Substitutions in a minibinder against the chaperone SycN

The target was the type III secretion chaperone SycN from Comamonas.

Target sequence: MSMEQALADLGHRIGIAALAPGPNDSLQLRFASGAALGVARQGEQVVVHLSEPVAAHEATVLLLRAMKRAALPEAGAAAIQPGLFSADGQDWLVLALRLAEQGLGARELEQAMQGLQTLLQRLRSD

Starting binder sequence: MVLEERTFDDFDEMLDALAELIEELKKKLGSDNYSVFVDGLDEVVKVPEKYLVDVYKEGKKYIIELEERKV

Backbone model:
Amino acid sequence: MSMEQALADLGHRIGIAALAPGPNDSLQLRFASGAALGVARQGEQVVVHLSEPVAAHEATVLLLRAMKRAALPEAGAAAIQPGLFSADGQDWLVLALRLAEQGLGARELEQAMQGLQTLLQRLRSD
Amino acid sequence: MVLEERTFDDFDEMLDALAELIEELKKKLGSDNYSVFVDGLDEVVKVPEKYLVDVYKEGKKYIIELEERKV
């Protein structure tokens, strides 16, 4: 199944009509919370990434905490890629997962989205 | 253009150096954008950064690379 079909199916499951990638084989959704979800094709992979605004004084600590968690061995878990960026005076913490496009479906996308959201919440709660 | 590259054997030592570099960038940048990405995430999360800090592992070593982007 392609990323296009997986996104269309996800859209039906969550009530978003015509969910599809735009230019550069990518899609971004913004939530009322201020978080941004991205889905992008890169080669044979689909990258799911979740970004949240963070306070400037917390940004470095949160990034390091994310990097420490990503370095821990976990059975069967996909590797999480953390990041930090600034844009227009706002710092953002980002977490990303890479999924194989072959066999990708709406369930895998939704599970990835939920997993990243849960991890971001844990990082901020410590 | 790569401005600086540092190599570490120890993960915690690398994290300490990374924290210092980020704080230095924040103090010097004013309103300019920067990013810190692990293992090439900058190819997916596109921001108009002036400075990129790229963090990755090469063999048993940890690398921090500071790059200036033009634009």

All structures and binding effects described here were computed, not measured.

1. The first mutant changed V to I at position 44 and V to F at position 45. In the binder's second helix, V44 had rested on target V47, and V45 on target H49 and F85. Relative to the baseline, the starting design, the pair made a poorer predicted binder. The new side chains also reached target Q42 and V94, but a backbone hydrogen bond to target S86 was lost, suggesting that the added bulk displaced the binder.

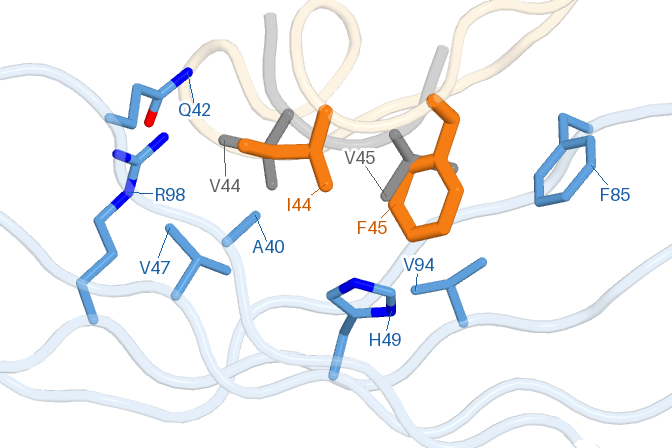
V to I at position 44 and V to F at position 45 near target Q42, V47, H49 and F85, with old side chains gray, new ones orange and target residues blue. Each close-up shows one of several predicted models, with close polar atoms joined by dashes; the text goes by what most predictions agree on, which may be fewer bonds.

2. Next came M to N at position 14 and V to W at position 47. Binder M14, in the first helix, had touched target M67, and binder V47, in a loop, target F85. According to the prediction, this mutant bound far worse than the baseline. It could not be placed reliably on the target, so the contacts offered no explanation.

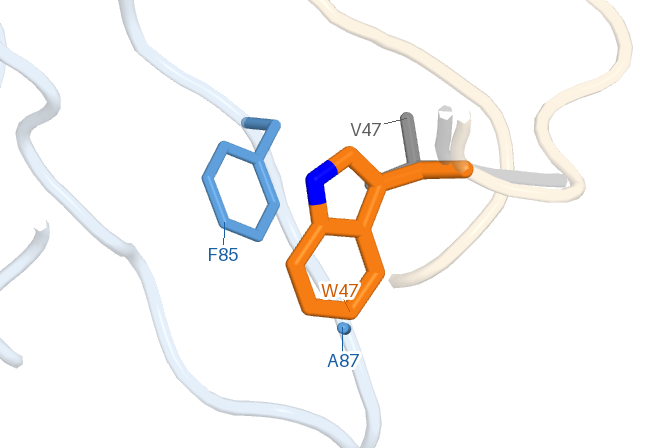
V to W at position 47, with target F85 and A87.

3. The binder's second strand received S to M at position 35 and F to I at position 37. Both old residues had touched target F85, and F37 also G83. The predicted association was essentially unaltered. M35 stayed against F85 while I37 only grazed target P82 and G83, so the aromatic ring appeared dispensable in this pairing. Neither substitution was kept.

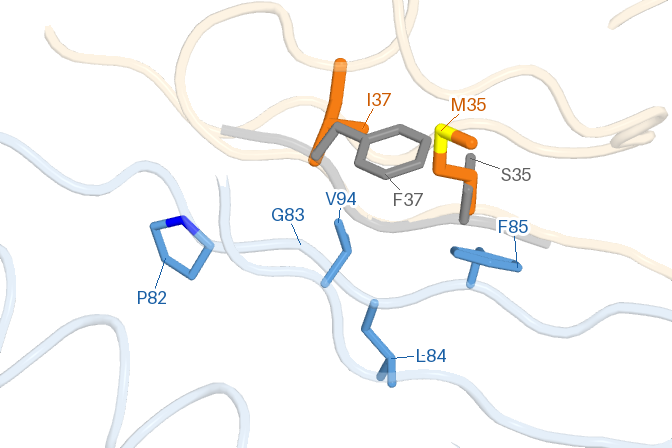
S to M at position 35 and F to I at position 37, with target P82, G83 and F85.

4. This mutant combined L to M at position 15 with L to N at position 41. Binder L15 had lain against target L64, M67 and K68, and L41 against target Q81 and A96. In a word, the predicted result was worse. M15 retained its partners, whereas the polar N41 made only marginal contact, probably giving up useful nonpolar packing.

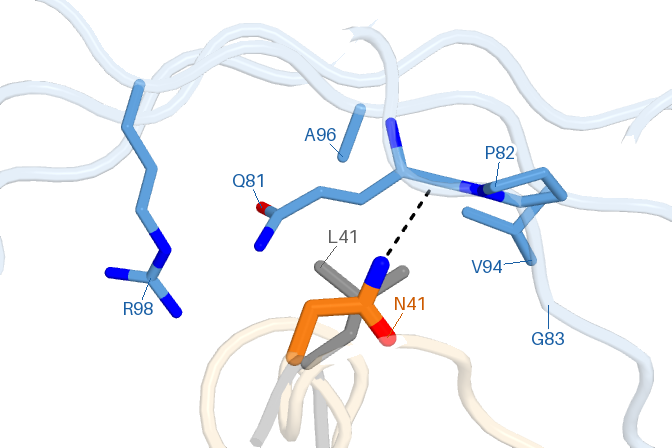
L to N at position 41, with target Q81, A96 and R98.

5. L to F at position 41 was paired with V to G at position 47, replacing the binder's contacts with target Q81 and A96 and with F85, respectively. The pair made a poorer predicted binder than the baseline. F41 extended its packing to target P82 and V94, but G47 had no lasting contact. Uncovering F85, or crowding by the new ring, may have been responsible.

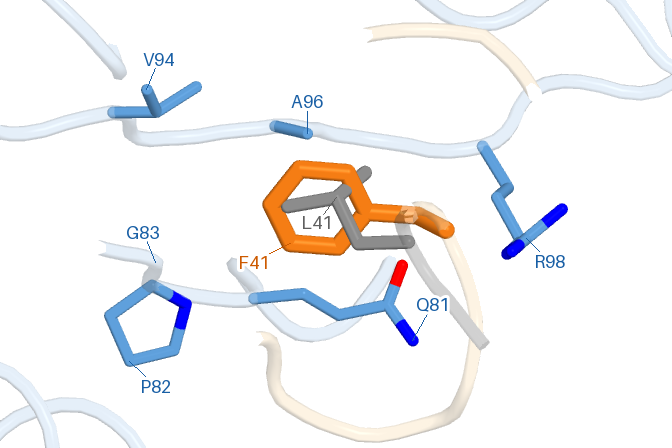
L to F at position 41, with target Q81, P82, V94 and A96.

6. The substitutions here were Y to V at position 34 and V to A at position 44. Binder Y34 had packed against target S86 and hydrogen-bonded to it through the backbone, and V44 had touched target V47. The mutant was predicted to bind worse than the baseline. A44 preserved its contact but V34 scarcely reached S86, making the loosened strand the likelier cause.

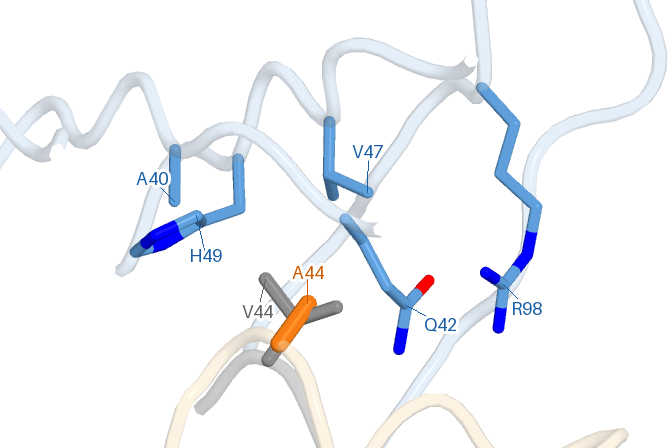
V to A at position 44, with target Q42, V47 and H49.

7. V to A at position 44 was then combined with E to R at position 49. Binder V44 had touched target V47, while the loop residue E49 had no stable partner. The substitutions strengthened the predicted association, and both entered the baseline. A44 still met target V47, and R49 hydrogen-bonded to the backbone of target S86. Arginine's long reach and positive charge may have suited this region near target D88, although neither substitution was tested alone.

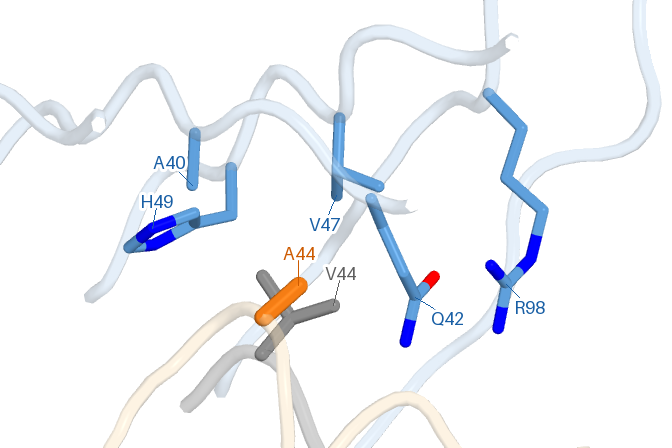
V to A at position 44, with target V47 and neighbouring Q42 and H49.

8. The next mutant carried V to A at position 38 and A to I at position 44. Binder V38 had covered target Q81 and P82, and A44 had met target V47. The predicted outcome was much worse. A38 made backbone hydrogen bonds but packed only against P82, and I44 again reached target Q42. Reduced packing at 38 and excess bulk at 44 were both plausible causes.

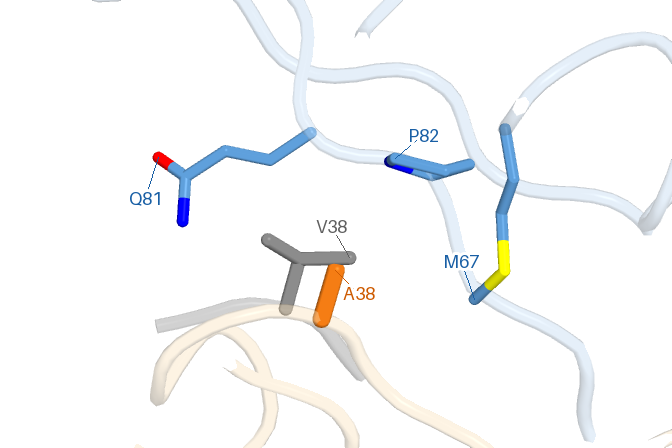
V to A at position 38, with target M67, Q81 and P82.

9. V to L at position 36 accompanied V to I at position 47. Binder V36 had touched target L63 and paired its backbone with L84, while binder V47 lay on target F85. These conservative substitutions gave a poorer predicted binder than the baseline. Both retained their partners, but binder D32 left target A87 and L18 left target L64, hinting that slightly larger side chains shifted the fit.

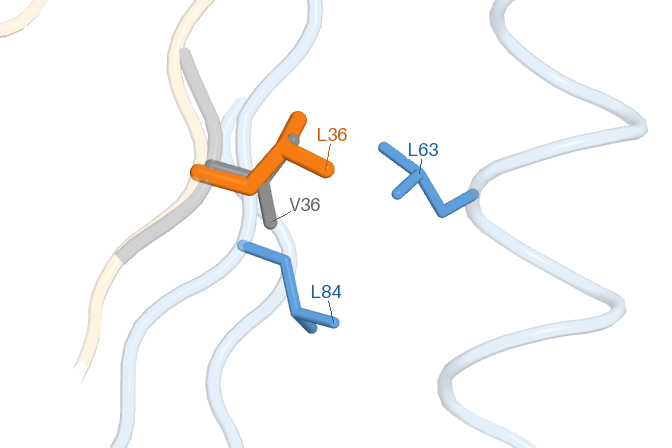
V to L at position 36, with target L63 and L84.

10. This mutant had L to Q at position 18 and V to Y at position 47. Binder L18 had packed against target L64 and M67, and binder V47 against target F85. The prediction placed its binding below the baseline. Y47 additionally reached target A87, but Q18 kept only M67. A polar amide was probably ill suited to that hydrophobic helix face.

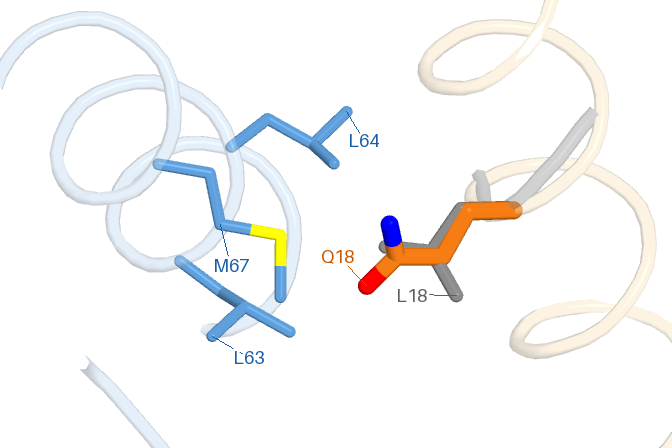
L to Q at position 18, with target L63, L64 and M67.

11. The binder's first helix received F to Y at position 11 and E to K at position 23. F11 had touched target M67, K68 and A71, and E23 had hydrogen-bonded to target T60. The predicted association barely changed, and the baseline was retained. Y11 packed against target M67 and L72 and hydrogen-bonded to the M67 backbone, while K23 found no stable partner. The gain and loss may have cancelled, or both may have mattered little.

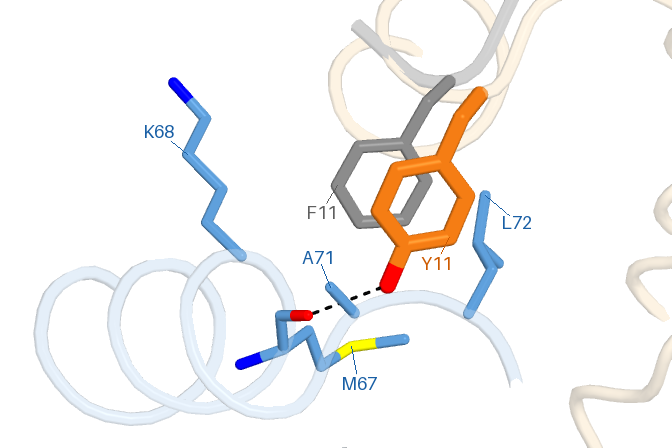
F to Y at position 11, with target M67, K68, A71 and L72.

12. D to V at position 32 was combined with V to P at position 47. Binder D32 had hydrogen-bonded to the backbone of target A87 and D88, despite sharing the latter's charge, and binder V47 had touched target F85. The computed verdict was worse. P47 remained on F85, but V32 lost hold of the target, presumably because a valine side chain cannot form hydrogen bonds.

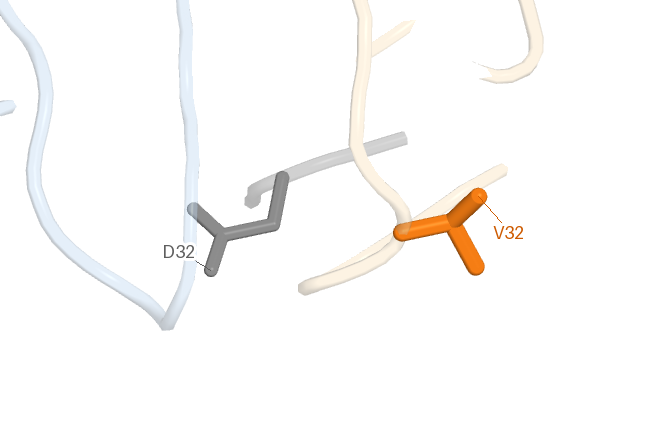
D to V at position 32, with the old binder overlaid on the new pose and no target residue near enough to draw.

13. The following mutant changed A to G at position 19 and D to E at position 32. Binder A19 had only brushed target T60 and L64, while D32 had engaged target A87 and D88. The pair made a better predicted binder and was carried into the baseline. E32 packed against target S86 and A87 and hydrogen-bonded to the backbone of D88 and G89, so its extra length plausibly suited this loop. G19 remained marginal, but binder I22 now met target T60, and either substitution could have contributed.

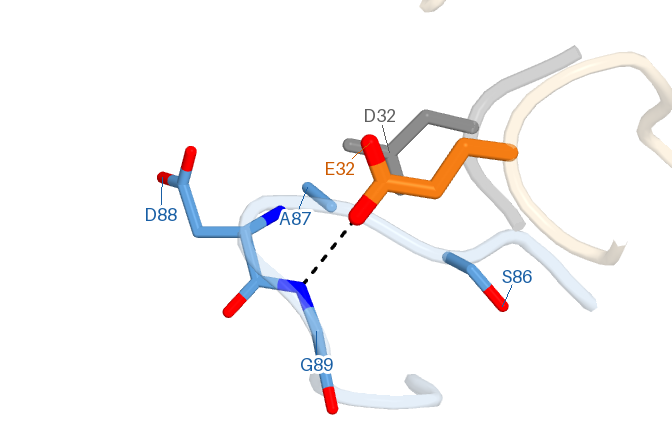
D to E at position 32, with target S86, A87, D88 and G89.

14. E to N at position 32 was paired with R to N at position 49. Binder E32 had spanned target S86 to G89, and R49 had bonded to the S86 backbone. The mutant was predicted to bind worse than the baseline. N49 preserved that bond, whereas N32 hardly touched S86 and G89. The shorter, neutral amide seemed a poor replacement for glutamate.

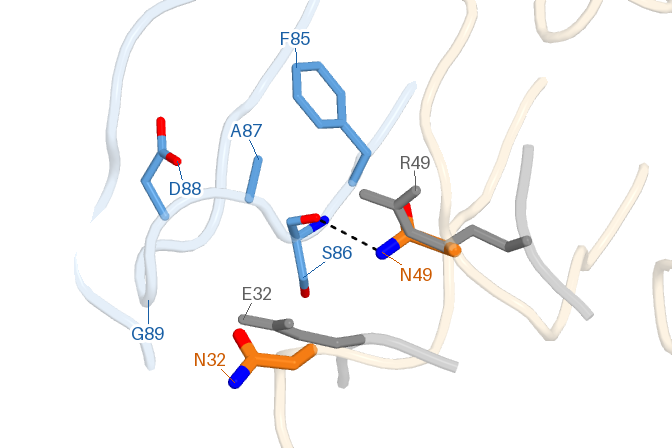
E to N at position 32 and R to N at position 49, with target F85 through G89.

15. Next were V to I at position 36 and V to Q at position 45. Binder V36 had engaged target L63 and L84, and V45 target H49. The predicted association weakened greatly. I36 added packing against L84 and Q45 a hydrogen bond to H49, while binder E32 lost part of its hold on the target loop. Both sites may have been too tight for larger residues, though the contacts did not explain the size of the loss.

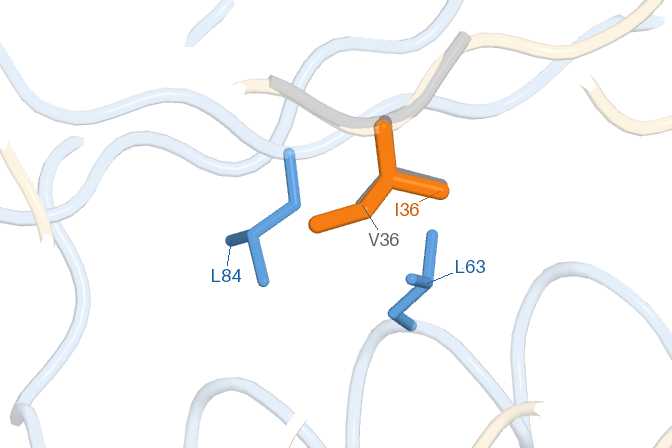
V to I at position 36, with target L63 and L84.

16. This mutant joined K to R at position 26 with V to L at position 45. Binder K26 had hydrogen-bonded to the backbone of target A56, and V45 had touched target H49. The predicted result was worse. R26 instead formed a salt bridge with target D91, and L45 added target V94. Binder E32 lost contact with target S86, A87 and D88, which may have outweighed these gains.

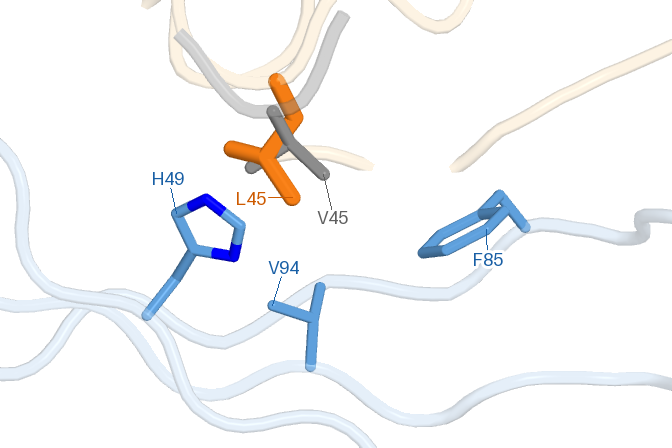
V to L at position 45, with target H49, F85 and V94.

17. G to S at position 40 was combined with V to L at position 45. The backbone of binder G40 had bonded to target Q42, and V45 had rested on target H49. The pair gave a poorer predicted binder than the baseline. S40 lost that bond, perhaps because the loop needed glycine's flexibility. L45 again reached target V94, and binder E32 again lost its bond to target D88.

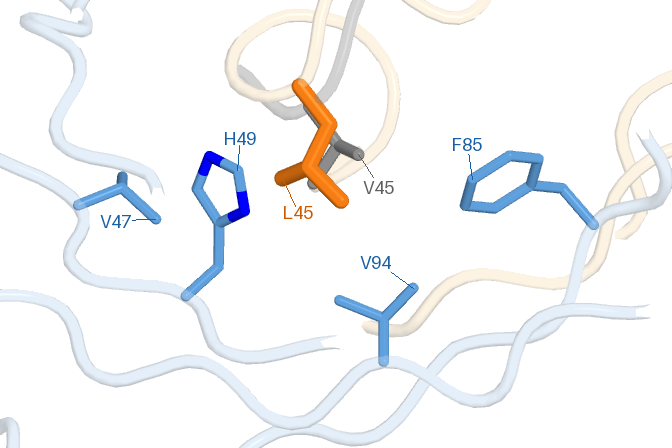
V to L at position 45, with target V47, H49, F85 and V94.

18. E to I at position 5, in the binder's first strand, accompanied V to L at position 45. E5 had no regular target contact, while V45 had touched target H49. Predicted binding was worse than the baseline. I5 also stayed clear of the target, pointing to L45, which touched target H49 and V94 as binder E32 lost its bonds to target D88 and G89.

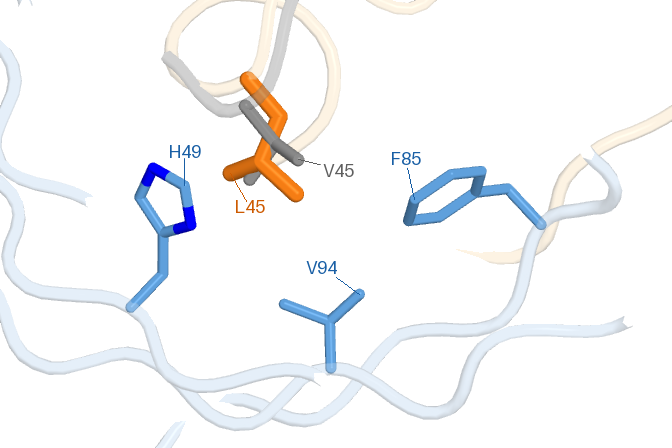
V to L at position 45, shown against target H49, F85 and V94.

19. T to V at position 7 was paired with V to L at position 45. Binder T7 had no steady partner, and V45 had met target H49. The predicted association weakened. V7 made no lasting contact, L45 added target V94, and binder E32 again lost its bond to target D88. This recurrence with every leucine mutant at 45 suggested that extra bulk there disturbed the binder's hold on the target loop.

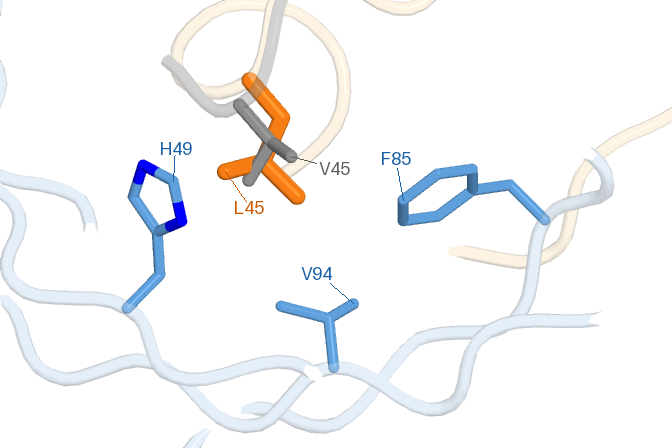
V to L at position 45, beside target H49, F85 and V94.

The best design overall was mutant 13, which was predicted to bind far better than the starting design and had a confidently modelled interface. It carried A to G at position 19, D to E at position 32, V to A at position 44 and E to R at position 49.

Final binder sequence: MVLEERTFDDFDEMLDALGELIEELKKKLGSENYSVFVDGLDEAVKVPRKYLVDVYKEGKKYIIELEERKV

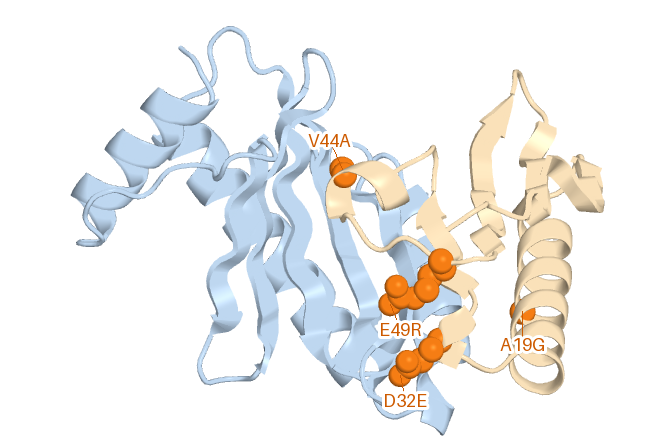
The final complex, with the target pale blue, the binder pale orange and the side chains that differ from the start as orange spheres.

The predictions favored a binder that covered the target's L64, M67, K68 and A71 helix face with an aromatic residue at position 11 and leucines at 15 and 18. On the target's strands, they favored compact nonpolar residues: binder V36 against L63 and paired with the L84 backbone, V38 on Q81 and P82, L41 on Q81 and A96, A44 on target V47, V45 on H49, and binder V47 on F85. At the target's S86 to G89 segment, they favored long charged side chains able to hydrogen-bond to the backbone, namely binder E32 and R49.

Because substitutions came in pairs, individual preferences remained inferences. The predictions argued against enlarging binder positions 36, 44 and 45, shrinking 38, placing polar residues at 18 or 41, and replacing G40 or V47. Additional local contacts often accompanied weaker predicted binding when the hold on the target's S86 to G89 segment loosened.